A nanobody against excinuclease ABC subunit A

The starting design is a 116-residue nanobody that sits against helices and loops of its bacterial target, excinuclease ABC subunit A, using CDR2, CDR3 and part of its framework. All structures and binding effects here are computed predictions, not experimental measurements.

Target, possibly one domain of the protein: MIQSFKCKDTQALYEGSSPRRFKAFVAVAERKLAQLDAAQTLDFLKAPPGNRLEALKGDRKGQHSIRINDQWRICFAWSVVGPVDVEIVDYH

Starting binder: QLQLVESGGGLVQAGGSMRLSCAASGTISDYAMGWHRQAPGKQRELVAKINSGGTKYDDSVKGRFTISRDNTKNTVYLQMNSLKVEDTAVYYCAATQVSPSFKRYWGQGTQVTVSS

The two are predicted to dock like this:
Amino acid sequence: MIQSFKCKDTQALYEGSSPRRFKAFVAVAERKLAQLDAAQTLDFLKAPPGNRLEALKGDRKGQHSIRINDQWRICFAWSVVGPVDVEIVDYH
Amino acid sequence: QLQLVESGGGLVQAGGSMRLSCAASGTISDYAMGWHRQAPGKQRELVAKINSGGTKYDDSVKGRFTISRDNTKNTVYLQMNSLKVEDTAVYYCAATQVSPSFKRYWGQGTQVTVSS
């Protein structure tokens, strides 16, 4: 289960709202957050291949991402109790 | 399509207890279930969720609220103890299909009003 969000808009989307800056992809993001919430292992997120599960580097070292589209990703850290600091991030 | 109907809400005095029920129109064993609430003028927020990995509670209700499920009755419960005025909200049941779709379904909500 998702343990925490780093972004209030990401949390609002997860809870059923449509934040303005995410409006174009709310449906896709909602499904990906639901998958992240259900994940018991990182390997669960490797499917579908379009998730493009990736370990992040640099300032986000220790985090992972899954893809929403060409521009946007969901970033998170994987803790022993599940995903933490979940955030939709502009990655263009 | 799964339908969810909440019940058990109403008026209760601070310090009191109340149990909410969420009746599903079909089998919920393959669903992650949750309770959310929305107070006037605020965003909807998670209260509690239950899936195959366990339960999680918002910090504001931890130790006071308990989520449970009865898959034979296709029903999810929220036991609310030590109620506070701040718990006043419309409470919504949510169901998320776990694989393949991850589609989410919401109930219509039940009002809980806690008076001092």

Numbering runs sequentially along each chain and follows no antibody scheme. In CDR2, binder Lys49 forms a salt bridge with target Asp37, hydrogen bonds to the target's Tyr14 and Ile2 backbone, and lies against its Met1. Binder Asn51 also touches that methionine, while binder Ser52 hydrogen bonds to target Gln40 and binder Lys56 rests on target Gln3.

In CDR3, Phe102 covers a helical patch formed by target Arg31, Ala34, Gln35 and Phe44, and binder Arg104 leans on target Tyr14 and hydrogen bonds to its backbone. Framework residues Arg44, Leu46 and Trp106 gather around target Glu15. Each step makes replacements in the best binder so far, called the reference, and is compared with it.

1. Q: Does changing threonine 55 to histidine and serine 101 to threonine hurt or help binding? A: Neither, by prediction, so the starting design remains the reference. Old and new side chains alike only graze the target, at Met1 for CDR2 position 55 and at Arg31 for CDR3 position 101, which probably leaves little to gain or lose.

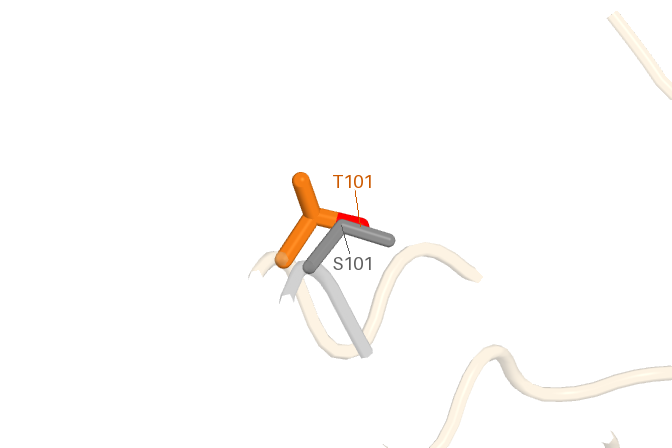
Serine 101 to threonine, with the old side chain gray and the new one orange; target residues, blue in close-ups, are too distant to appear here. Each close-up shows one of several predicted models, with close polar atoms joined by dashes; the text follows the consensus of the predictions, so the two can differ.

2. Q: Which way does affinity move with serine 52 to lysine and glycine 53 to alanine? A: Predicted affinity stays about level, and the reference is kept. Lys52 gives up the serine's hydrogen bond to target Gln40, and Ala53 finds no lasting contact. That bond appears dispensable.

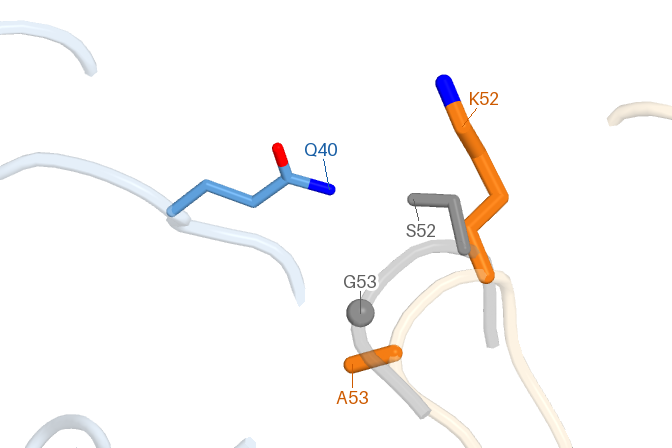
Serine 52 to lysine and glycine 53 to alanine, beside target Gln40.

3. Q: What do isoleucine 50 to threonine and asparagine 51 to leucine do to binding? A: Nothing notable in the model, and neither is kept. Leu51 touches target Ala38 as well as Met1, but position 50 loses its faint contact with that methionine, and binder Ser52 loses its bond to target Gln40. Small gains and losses may cancel.

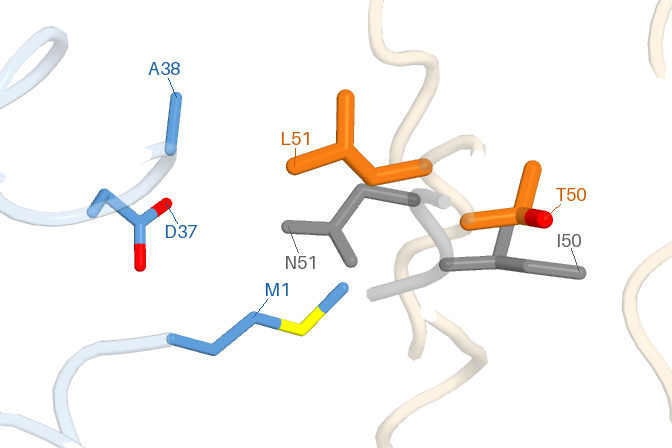
Isoleucine 50 to threonine and asparagine 51 to leucine, with target Met1, Asp37 and Ala38.

4. Q: Does phenylalanine 102 to isoleucine give a stronger binder, a weaker binder or no change? A: A weaker predicted binder, so the reference stands. The phenylalanine spans target Arg31, Ala34, Gln35 and Phe44, whereas the isoleucine variant cannot be placed reliably. A smaller, branched side chain probably covers this patch less well than a flat ring.

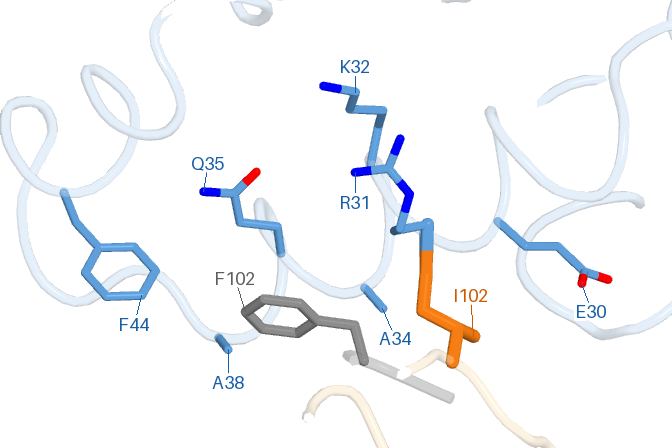
Phenylalanine 102 to isoleucine, among target residues including Arg31, Ala34, Gln35 and Phe44.

5. Q: Do glycine 53 to tyrosine and phenylalanine 102 to tyrosine hurt or help? A: They help predicted binding greatly, and this design becomes the reference. Tyr53 rests against target Gln40, which the glycine hardly reached, although binder Ser52 loses its bond there. Tyr102 keeps the phenylalanine's partners. Added surface at 53 and hydroxyls suited to partly polar surroundings could both contribute, but this step cannot divide the credit.

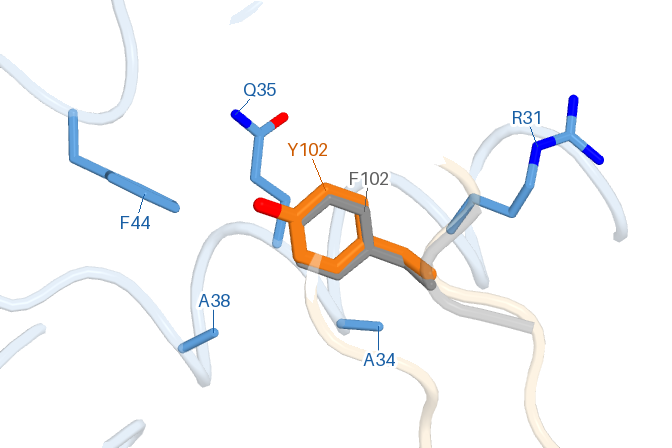
Phenylalanine 102 to tyrosine, with target Arg31, Ala34, Gln35, Ala38 and Phe44.

6. Q: Where does affinity go with lysine 49 to arginine and tyrosine 102 to phenylalanine? A: Far downward in the prediction, so both are discarded. Arg49 keeps the salt bridge to target Asp37 but loses the bond to target Tyr14. The ring at 102 trades target Gln35 and Phe44 for Glu30, and binder His36 and Arg44 lose hydrogen bonds that the reference makes to target Glu15. The bulkier arginine may shift the whole interface, though its effect is not isolated.

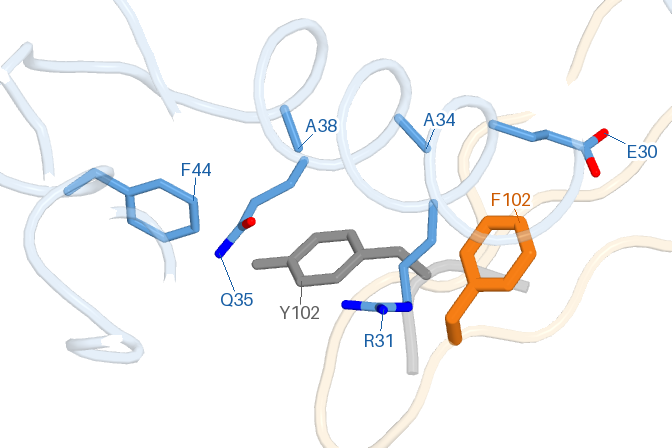
Tyrosine 102 to phenylalanine, with target residues including Glu30, Arg31, Ala34 and Gln35.

7. Q: What does serine 101 to tyrosine do to binding? A: It greatly weakens modelled binding and is dropped. The serine brushes target Arg31, while the tyrosine has no stable partner. Binder Tyr102 leaves target Gln35 and Phe44 for Glu30, binder Arg104 stops leaning on target Tyr14, and binder Val98 meets target Ala34. The extra bulk seems to reposition CDR3.

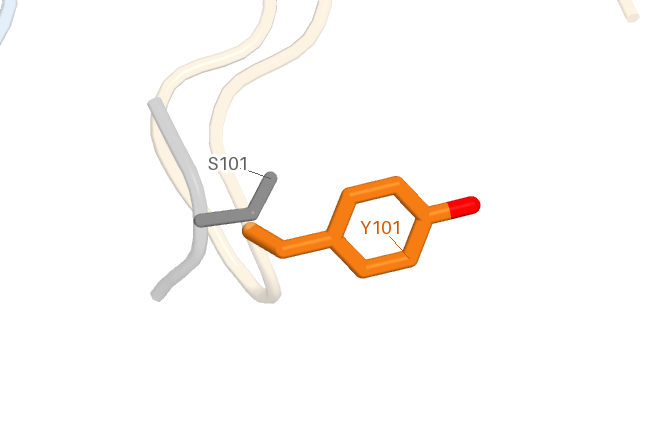
Serine 101 to tyrosine, with no target residue near enough to draw.

8. Q: Is the binder stronger, weaker or unchanged with lysine 49 to glycine and lysine 56 to leucine? A: It is predicted to be much weaker, and the reference stays. No dependable pose emerges. Glycine cannot supply the lysine's links to target Asp37 and Tyr14, a likely cause, although changing the residue that rests on target Gln3 may also cost something.

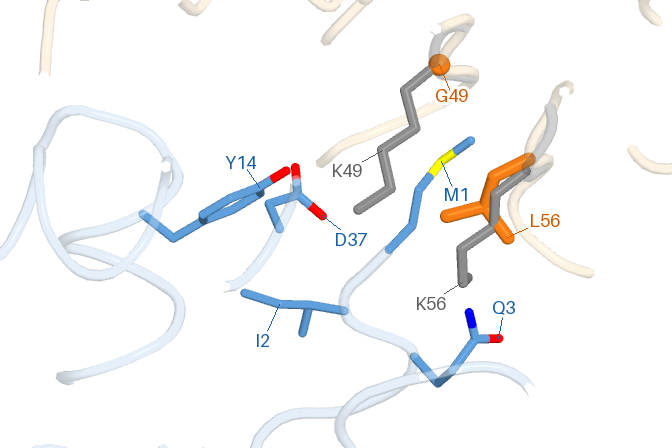
Lysine 49 to glycine and lysine 56 to leucine, overlaid on the reference pose with target Met1, Ile2, Gln3, Tyr14 and Asp37.

9. Q: Does changing tyrosine 53 to phenylalanine and arginine 104 to tyrosine hurt or help? A: It hurts predicted binding badly, and neither is retained. The variant's placement is uncertain, so its contacts are unknown. The pair removes a hydroxyl near target Gln40 and puts a rigid ring where a flexible, positive side chain reached the backbone of target Tyr14. Either could matter.

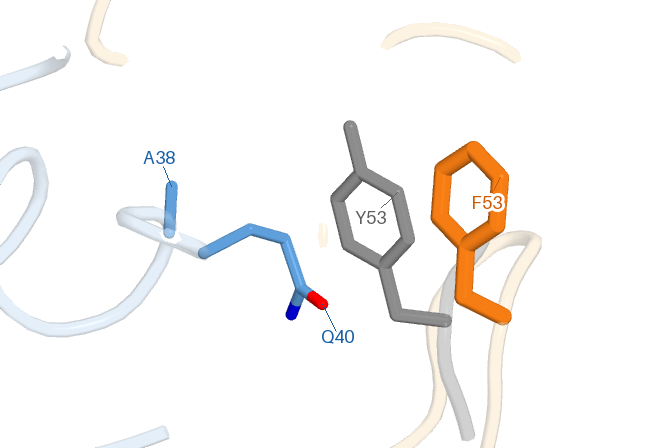
Tyrosine 53 to phenylalanine, overlaid on the reference pose with target Ala38 and Gln40.

10. Q: Which way does affinity move with tyrosine 53 to valine and tyrosine 102 to phenylalanine? A: Computed affinity moves downward, so the reference holds. Val53 scarcely reaches target Gln40, and Phe102 exchanges target Arg31 for Ala38. Binder Lys49 loses its bond to target Tyr14, while binder Arg104 picks up target Glu30. The loss is milder than in step 6, which shares Phe102, suggesting that Arg49 carries a cost of its own there.

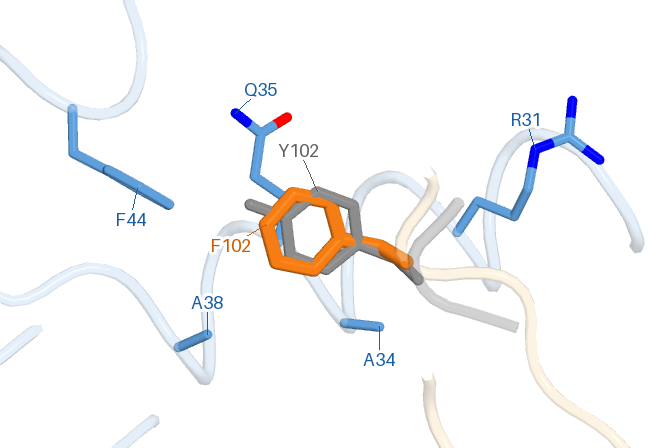
Tyrosine 102 to phenylalanine, with target Arg31, Ala34, Gln35, Ala38 and Phe44.

11. Q: What happens to binding with lysine 49 to valine and tyrosine 102 to leucine? A: It is expected to weaken sharply, and both are set aside. The model finds no trustworthy arrangement. Valine cannot pair with target Asp37, and leucine offers no ring to the target patch around Ala34, so two anchors are plausibly disturbed at once.

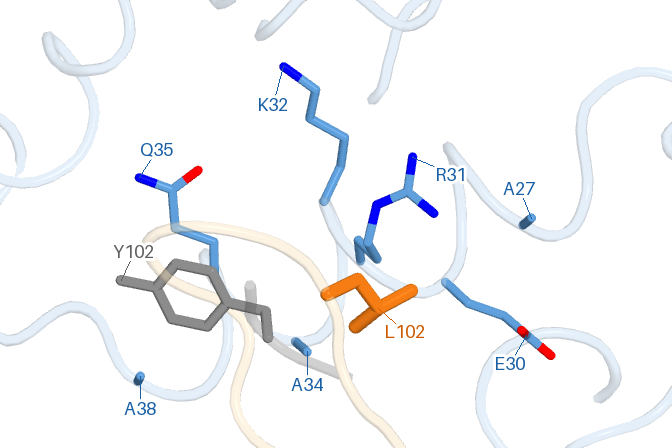
Tyrosine 102 to leucine, overlaid on the reference pose with target residues including Arg31, Ala34 and Gln35.

12. Q: Do tyrosine 53 to threonine and tyrosine 102 to threonine make the binder stronger, weaker or no different? A: Far weaker by prediction, leaving the reference in place. This variant cannot be positioned with confidence. Threonine has a hydroxyl but is probably too short to stand in for the rings against target Gln40 and the helical patch.

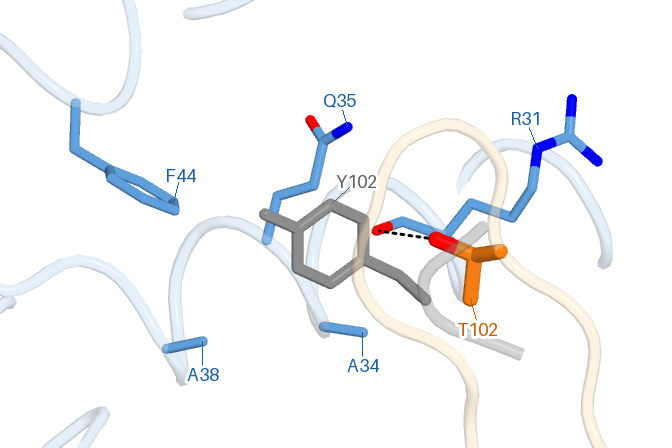
Tyrosine 102 to threonine, with target Arg31, Ala34, Gln35, Ala38 and Phe44.

13. Q: Does tyrosine 102 to isoleucine hurt or help? A: It hurts modelled binding severely and is not kept. This replacement alone takes the ring off target Arg31, Ala34, Gln35 and Phe44 and leaves no reliable pose. Together with step 4, it suggests that the patch needs a broad aromatic face more than simple hydrophobicity.

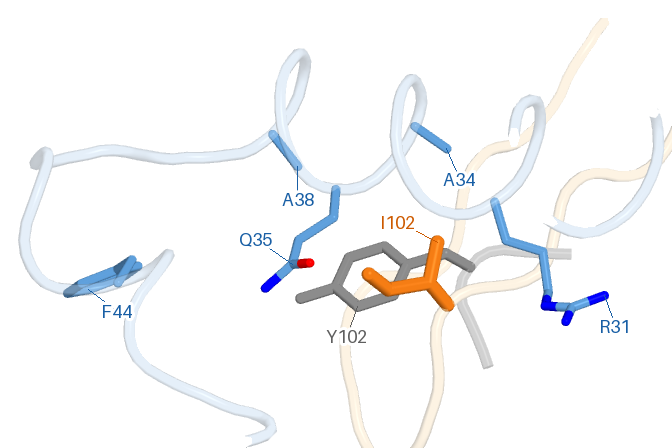
Tyrosine 102 to isoleucine, with target Arg31, Ala34, Gln35, Ala38 and Phe44.

14. Q: In which direction does tyrosine 53 to phenylalanine move affinity? A: Downward in the prediction, so tyrosine stays. Only the hydroxyl differs, and both rings lie against target Gln40, so the contacts do not explain the loss. Step 9 pairs this replacement with Tyr104 and fares worse still, which points to a separate penalty at binder position 104.

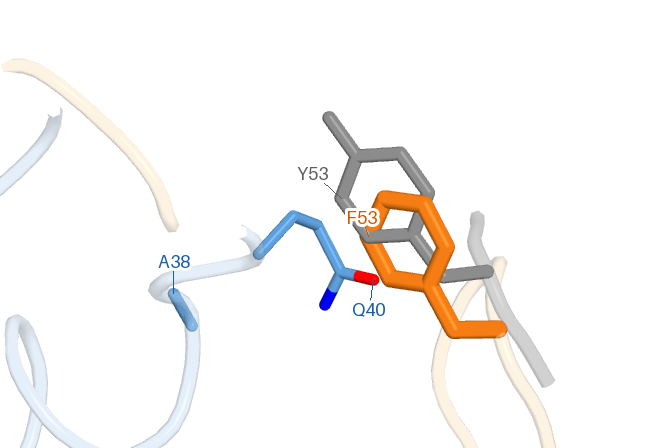
Tyrosine 53 to phenylalanine, beside target Ala38 and Gln40.

15. Q: What do lysine 56 to asparagine and arginine 104 to leucine do to binding? A: They greatly weaken computed binding, and the reference is unchanged. The pose is unresolved. A leucine side chain cannot hydrogen bond to the backbone of target Tyr14, and asparagine has less reach toward target Gln3. Both also remove a positive charge, and their effects cannot be separated.

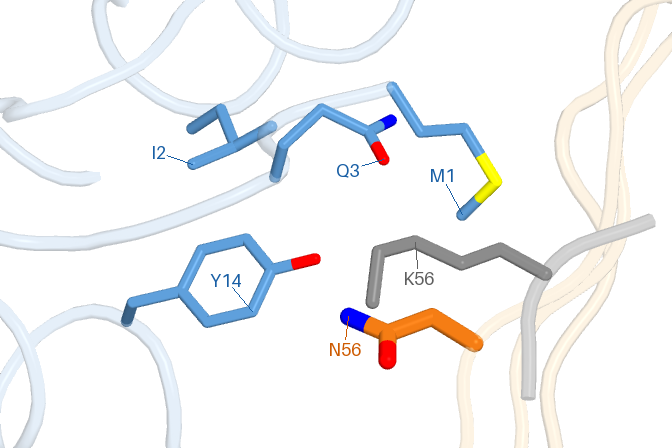
Lysine 56 to asparagine, with target Met1, Ile2, Gln3 and Tyr14.

16. Q: Is the binder stronger, weaker or unchanged with isoleucine 50 to valine and arginine 104 to lysine? A: Stronger by prediction, and this design becomes the reference. Val50 lightly touches target Met1, where the isoleucine had no lasting contact. Lys104 keeps the bond to the backbone of target Tyr14 but no longer leans on that residue. Binder Tyr53 gains hydrogen bonds to the target backbone at Met1, Asp37 and Ala39. Better seating of CDR2 may explain the gain, though neither replacement can claim it alone.

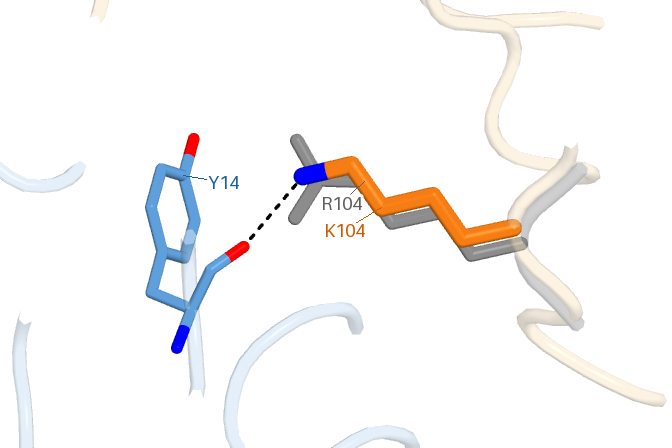
Arginine 104 to lysine, beside target Tyr14.

17. Q: Does glycine 54 to alanine hurt or help? A: It helps predicted binding and is carried into the reference. The CDR2 glycine only skims target Met1, whereas alanine settles against it. The added methyl group probably fills a small space beside the nonpolar methionine and may also steady the loop.

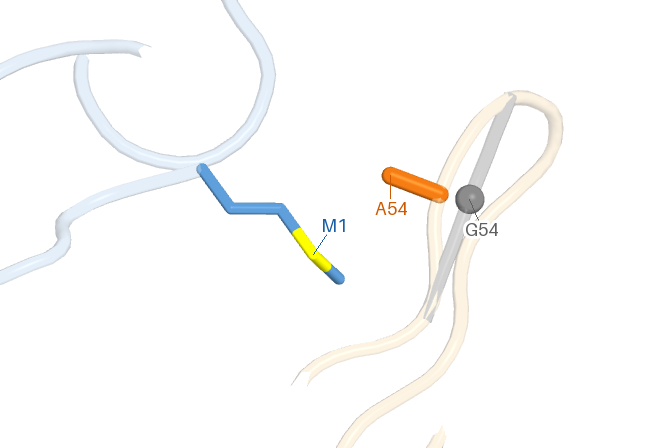
Glycine 54 to alanine, beside target Met1.

The best design overall comes from step 17. It carries Val50, Tyr53, Ala54, Tyr102 and Lys104, has a confidently modelled interface, and is predicted to bind far better than the start.

Final binder: QLQLVESGGGLVQAGGSMRLSCAASGTISDYAMGWHRQAPGKQRELVAKVNSYATKYDDSVKGRFTISRDNTKNTVYLQMNSLKVEDTAVYYCAATQVSPSYKKYWGQGTQVTVSS

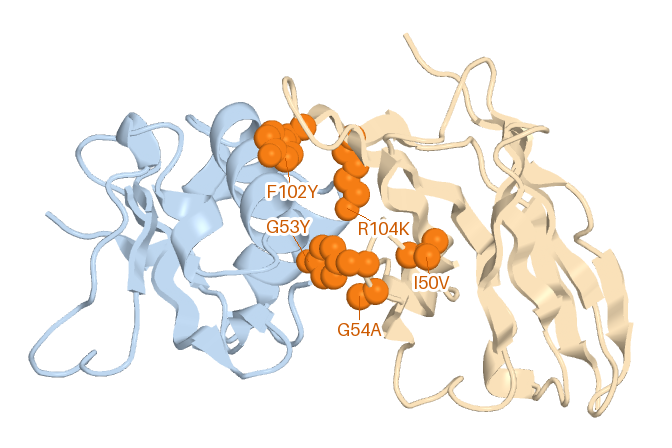
The whole final complex, with the target pale blue, the binder pale orange and side chains that differ from the start as orange spheres.

The predictions favor an interface built on binder positions 49, 53, 102 and 104. At 49 they favor lysine, which links target Met1, Ile2, Tyr14 and Asp37. Every design replacing it fares much worse, though always with a second replacement present. At 53 they favor tyrosine with its hydroxyl, which in the final design rests on target Gln40 and bonds to the target backbone at Met1, Ala38 and Ala39. Position 102 suits an aromatic ring, tyrosine in the best design, across target Arg31, Ala34 and Gln35. Position 104 suits a flexible, positive hydrogen bond donor that reaches the backbone of target Tyr14.

Around these, the favored design has a small nonpolar Ala54 against target Met1, Lys56 on target Gln3, and framework His36, Arg44, Leu46 and Trp106 holding target Glu15. The predictions argue against a bulky ring at binder position 101, non-aromatic side chains at 102, phenylalanine or short side chains at 53, and uncharged replacements at 49 or 104.